# Designing a Minibinder Around a Target Methionine

A methionine sits in the middle of a helical patch on the target, an N-acetyltransferase domain-containing protein. Its flexible, nonpolar side chain has aromatic residues to one side, with acidic residues farther out. All structures and changes in binding described here came from computation, not measurement.

Target sequence: MLNKIVPYEENYHDNLIDIWYKAVCHTHTFLTDEDIEFYHQMLQNGALNEVEIWLELNENKEPTGFIGLDGAKIEMLFVDPKYHGRGIGSRLIKHAEKLKGSNLQVDVNEQNDGAYTFYKRFGFVQIGRSELDSSGRPFPLLHLVIKS

Starting binder, 78 residues: SERRRRKRKLARIGLEAIRPLPPEARRAFEAAIDEVMENEGYSKEQVKEKMRELRRKFPGVPERIFENMKLVLLLIRR

This is the structural model for those sequences.
Amino acid sequence: MLNKIVPYEENYHDNLIDIWYKAVCHTHTFLTDEDIEFYHQMLQNGALNEVEIWLELNENKEPTGFIGLDGAKIEMLFVDPKYHGRGIGSRLIKHAEKLKGSNLQVDVNEQNDGAYTFYKRFGFVQIGRSELDSSGRPFPLLHLVIKS
Amino acid sequence: SERRRRKRKLARIGLEAIRPLPPEARRAFEAAIDEVMENEGYSKEQVKEKMRELRRKFPGVPERIFENMKLVLLLIRR
Repeated sequence: MLNKIVPYEENYHDNLIDIWYKAVCHTHTFLTDEDIEFYHQMLQNGALNEVEIWLELNENKEPTGFIGLDGAKIEMLFVDPKYHGRGIGSRLIKHAEKLKGSNLQVDVNEQNDGAYTFYKRFGFVQIGRSELDSSGRPFPLLHLVIKS
Repeated sequence: SERRRRKRKLARIGLEAIRPLPPEARRAFEAAIDEVMENEGYSKEQVKEKMRELRRKFPGVPERIFENMKLVLLLIRR
């Protein structure tokens, strides 16, 4: 009724970067301040245009969370901490599943039990594991795919 | 122009990220940035090939550096 999931438009650029920043500062223990600043600069300089972005708007047409896709792979999923616990992440994934079908994939740090539990509850199953994360650090990644 | 200013900013960020590398590796990454900056038609596939080349030449460079540089080059070429 009140939720609208819309495709990215440039006028949402600053709002989405703000959501990303709040989310990573709130939850991430694996990123240094230097990492956060590097990715912040990449986002400010067009990184959102490198993925397919969908975002949810509240009733005041303000962004509350977004998902970034590269084909069937979830590359980004961020919810404004102010709106946690309202199902926004689940609705964004459901939208992505509608668009991409049963091949939807995501990588999750093995140590991030909360994210793993979230995706597993949604219906993702583990199909693999890498000892190093995408940056080559010793933080193993679990490779998940949606089970349909 | 706005586009040219954005590219220069991205190049600066890329140069800062490689500052800790040994001189030979630093020079190779700098040359890659210059190559993409100066080539209007640089493709995504050319960026990937450049990264494979650099990985072969400098196996001791942390993987994070290659992934970050790939992102910088992908944004510069736009």

That methionine was the target's Met42. The binder approached it with Leu10 and Ile13 from helix 1, and with Leu71, Val72 and Leu75 from helix 4. Every edit was made in the binder, and each variant was compared with the working design, the best one up to that point.

## The rim and the target's Ser135 loop

The Arg78→Pro variant was predicted to bind about as strongly as the starting design. The binder's last residue gave up its salt bridge with the target's Glu50, while binder Lys9 gained a hydrogen bond to target Gln41 and binder Lys44 paired with target Asp70. Either the terminal bridge mattered little or these contacts offset its loss. The edit was not kept.

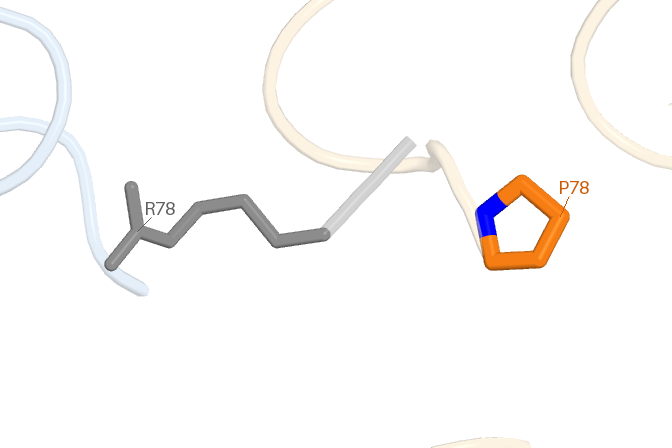
Arg78→Pro is shown with the old side chain gray and the new one orange; target residues, blue in the close-ups, are too distant to appear here. The close-ups each come from a single predicted structure, whose polar contacts are dashed; only those that persist from model to model count as bonds in the text.

With Leu10→His + Glu63→Thr + Arg64→Ser, predicted binding was severely impaired, and no reliable complex emerged. Leu10 had rested against the target's Met42 and Asn45. Glu63 and Arg64 had lain against target Ser135, with Arg64 also making a backbone hydrogen bond there and a salt bridge to Asp35. Both regions changed at once, so no single edit could be blamed, and all were dropped.

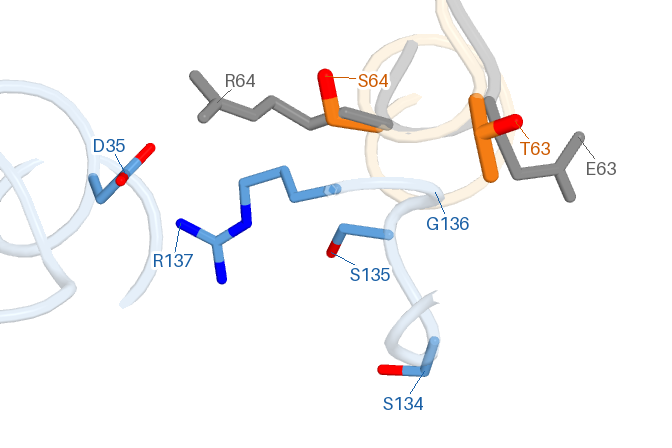
Arg64→Ser and Glu63→Thr are overlaid beside target Asp35 and the loop from Ser134 to Arg137.

The binder with Gln46→Ala was expected to bind about as avidly as the working design. Neither side chain at this helix 3 position made lasting contact with the target. The Lys9 hydrogen bond to target Gln41 appeared again, to no clear benefit, and Gln46 stayed.

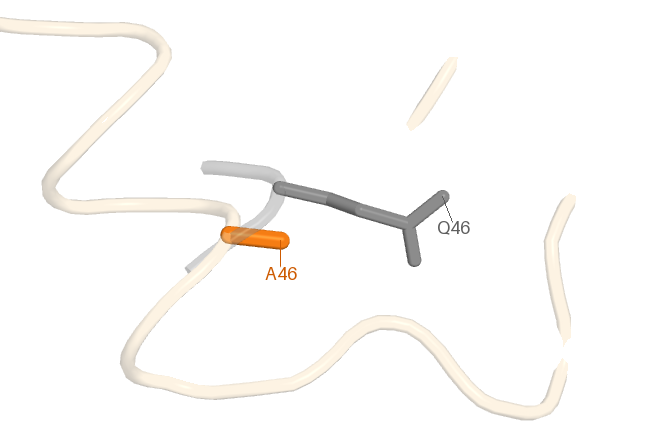
Gln46→Ala is shown with no target residue near enough to draw.

## The surface around the target's Met42

Ile13→Asp made the modelled binder less sticky toward the target. Isoleucine had covered the target's Phe38, Gln41 and Met42, whereas aspartate only grazed Gln41. Binder Val72 also lost touch with Met42, and Arg64 stopped packing against Ser135. A short, charged side chain was presumably a poor cover for this largely nonpolar surface, and Ile13 was retained.

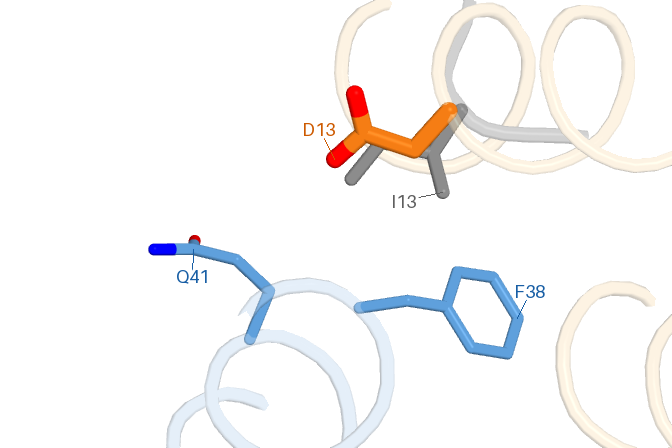
Ile13→Asp is overlaid next to target Phe38 and Gln41.

Leu10→Asn was predicted to be strongly affinity-reducing, leaving no dependable binding pose. Asparagine is close to leucine in size, but its amide needs hydrogen-bond partners that the target's Met42 could hardly supply. This suggested that the position required nonpolar character, and that the leucine edit alone could have accounted for the earlier triple variant's result. Leu10 remained.

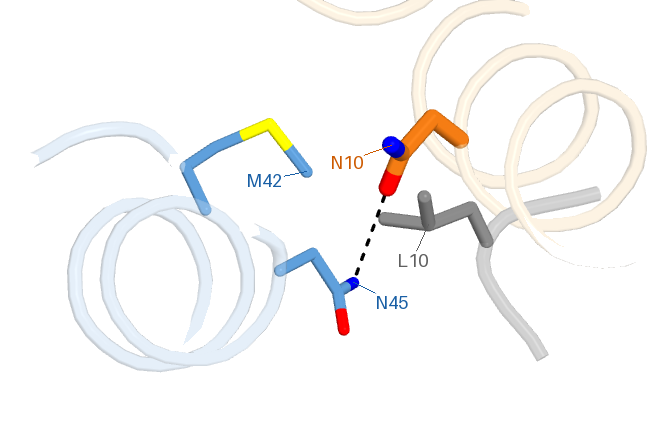
Leu10→Asn is shown with target Met42 and Asn45.

The Leu74→Met variant was computed to bind the target better and became the working design. Both side chains only brushed the target's Glu50. Binder Lys9 gained its hydrogen bond to Gln41, but that bond had also appeared in variants with unchanged predictions, so the contacts did not explain the gain.

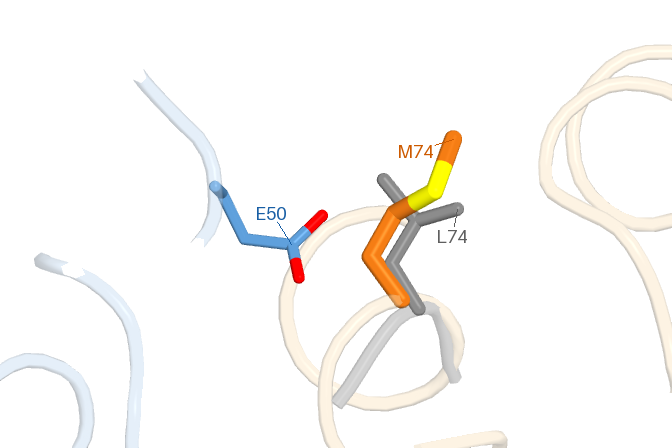
Leu74→Met is shown near target Glu50.

The Ile13→Pro variant was expected to bind far less strongly, and no credible pose was found. Proline lacks the backbone NH that a helix needs for its hydrogen bonding. It likely distorted helix 1 while also removing the side chain that had spanned the target's Phe38, Gln41 and Met42. The edit was discarded.

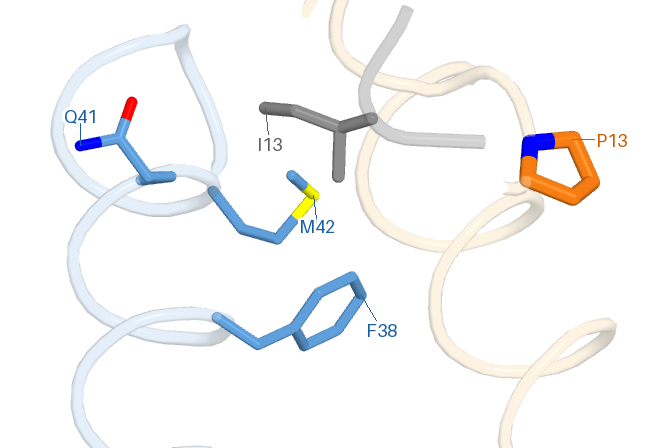
Ile13→Pro is overlaid beside target Phe38, Gln41 and Met42.

Predicted binding was impaired in the Leu71→Phe variant. The ring still met the target's Tyr39 and Met42, as leucine had, but the binder shifted. Its Arg6 left target Asn45 for Gly46 and Asn49, its Lys9 lost the bond to Gln41, and its Arg3 paired with Glu50. The larger, rigid ring apparently fitted only by displacing the binder, so leucine was kept.

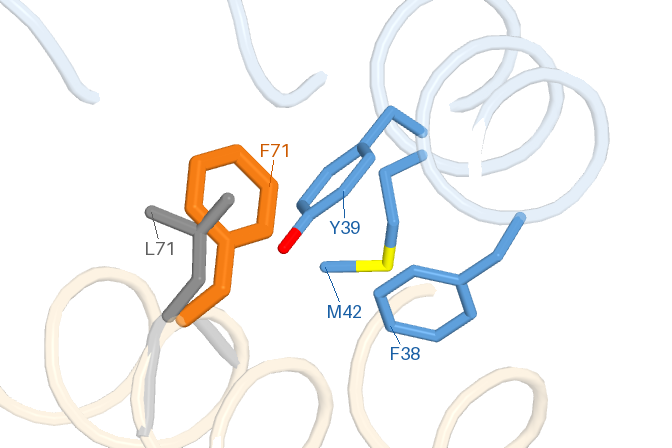
Leu71→Phe is overlaid against target Phe38, Tyr39 and Met42.

The binder with Leu75→Pro was expected to bind far less avidly than the working design, and its placement became uncertain. Leucine had reached across the target's Met42, Gly46, Ala47 and Glu50, where the small glycine and alanine leave room for a projecting side chain. Proline probably could not fill that space and may also have disrupted the end of helix 4. It was not adopted.

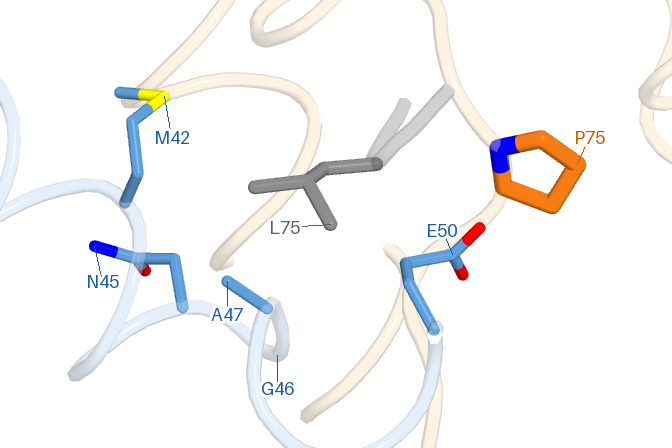
Leu75→Pro is overlaid near target Met42, Asn45, Gly46, Ala47 and Glu50.

Leu71→Met left the modelled binder no more or less sticky. Methionine preserved the contacts with target Tyr39 and Met42 and extended to Phe38. Its flexible chain seemed to adapt where phenylalanine had not, but the extra reach brought no advantage, and Leu71 stayed.

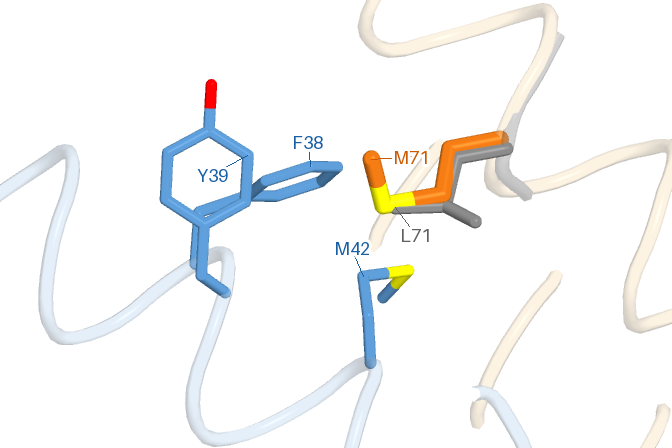
Leu71→Met is shown with target Phe38, Tyr39 and Met42.

## The target's Phe38 and Gln41

Ala17→Leu was predicted to be affinity-enhancing and was carried forward. Alanine had made no stable target contact, whereas leucine, one helical turn beyond Ile13, reached the ring of the target's Phe38. Burying more of that ring plausibly explained the gain. Binder Arg64 also no longer sat close to the like-charged target Arg137, which may have helped.

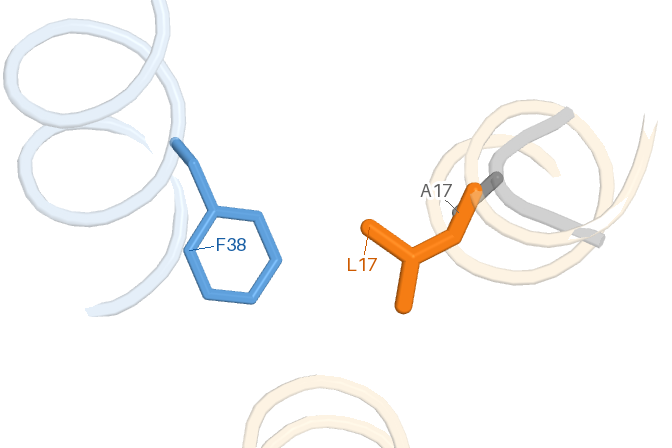
Ala17→Leu is shown beside target Phe38.

The Lys9→His + Leu10→Glu + Glu67→Ser variant was computed to bind much worse, with no trustworthy pose, and was set aside. Lys9 had only skimmed the target's Gln41 and Asn45, and Glu67 its Ser134 and Ser135. Placing a charge against Met42 at position 10 was the likeliest cause, given the asparagine result, although this variant did not isolate it.

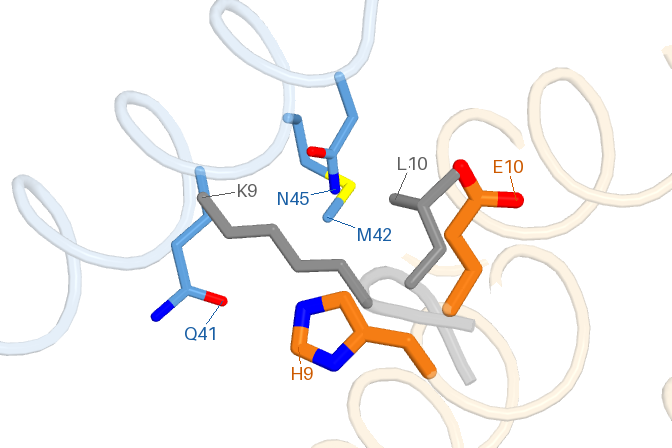
Leu10→Glu and Lys9→His are shown with target Gln41, Met42 and Asn45.

The Ile13→Leu variant was predicted to bind less strongly. Leucine kept contact with the target's Gln41 and Met42 but missed Phe38. Elsewhere, binder Arg64 again approached target Arg137, and Arg78 gained a hydrogen bond to the backbone of target Asn49. Since the two isomers differ only in branching, shape evidently mattered here as well as hydrophobicity. Isoleucine was retained.

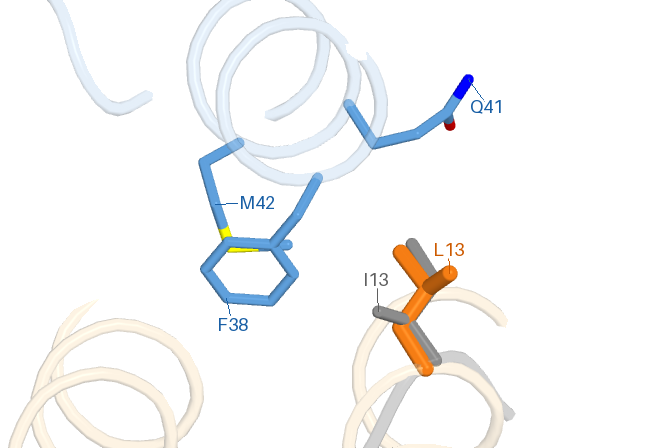
Ile13→Leu is shown against target Phe38, Gln41 and Met42.

Predicted binding was essentially unchanged by Glu45→Ser. This helix 3 position had no persistent target contact with either residue, so removing its charge presumably mattered little. The edit was left behind.

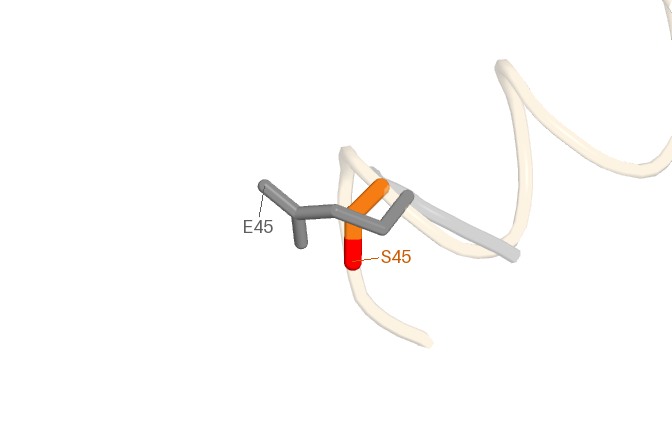
Glu45→Ser is shown with no target residue within drawing range.

## The acidic edges at target Asp35 and Glu50

The binder with Glu40→Pro + Arg52→Glu + Asn68→Lys was expected to bind more avidly than the working design, and replaced it. Positions 40, in a loop, and 52, in helix 3, had no stable target contact before or after. Lys68 still lay against the target's Phe38, as asparagine had, and added a salt bridge to Asp35. Lysine's hydrocarbon stem and charged tip suited that pair, but its share of the gain could not be separated from the other edits.

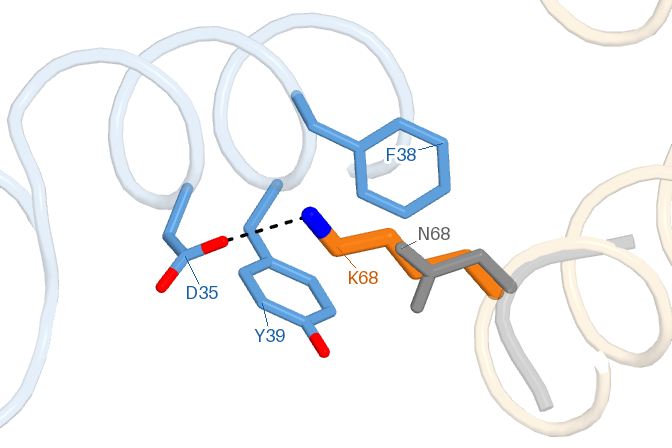
Asn68→Lys is shown with target Asp35, Phe38 and Tyr39.

Arg6→Leu + Leu17→Ile + Leu75→Ile made the modelled binder less sticky. Leu6 still touched the target's Asn45 but could not make arginine's hydrogen bond to its backbone. Ile17 stayed on Phe38, while Ile75 traded Glu50 for Asn45, and binder Glu63 lost target Gly136. Binder Lys44, Met74 and Arg77 all gained contacts with Glu50, evidently without compensating. No one edit could be singled out, and none was kept.

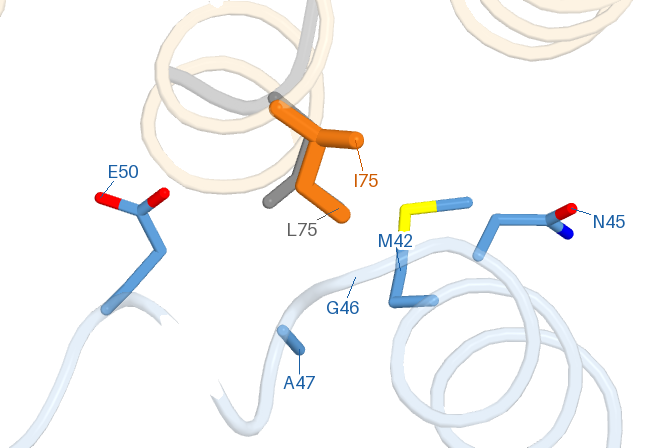
Leu75→Ile is shown with target Met42, Asn45, Gly46, Ala47 and Glu50.

## The whole interface

The best design carried Ala17→Leu + Glu40→Pro + Arg52→Glu + Asn68→Lys + Leu74→Met. It was predicted to bind far better than the start, with a confidently modelled interface.

Final binder: SERRRRKRKLARIGLELIRPLPPEARRAFEAAIDEVMENPGYSKEQVKEKMEELRRKFPGVPERIFEKMKLVLMLIRR

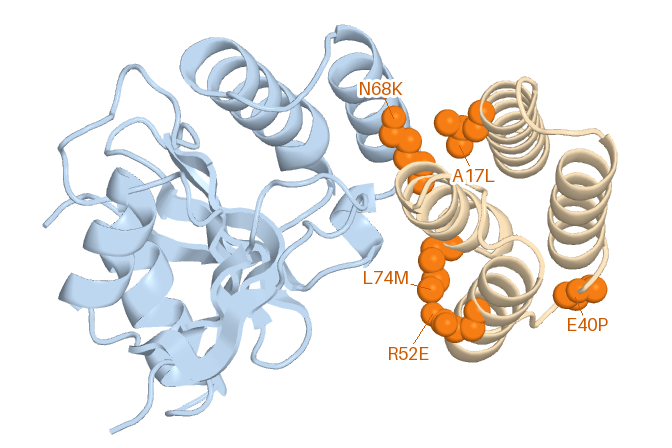
The final complex is shown with the target pale blue, the binder pale orange and the side chains that differ from the start as orange spheres.

The predictions favored a closely fitted nonpolar cover over the target's Met42 and Phe38. On the binder, this meant leucine at 10, isoleucine specifically at 13, leucine or methionine at 71, and leucine at 75, alongside the untested Val72. Leucine at 17 extended the cover over Phe38, and methionine at 74 was preferred for reasons that remained unclear.

Around that core, the favored design placed Lys68 against target Asp35, Arg6 on the backbone of Asn45, and Glu63, Arg64 and Glu67 along the loop from Ser134 to Gly136. None of these was tested alone, and the Arg78 bridge to Glu50 appeared dispensable. The predictions argued against polar or charged residues at binder positions 10 and 13, proline within the contacting helices, and a bulky aromatic ring at 71.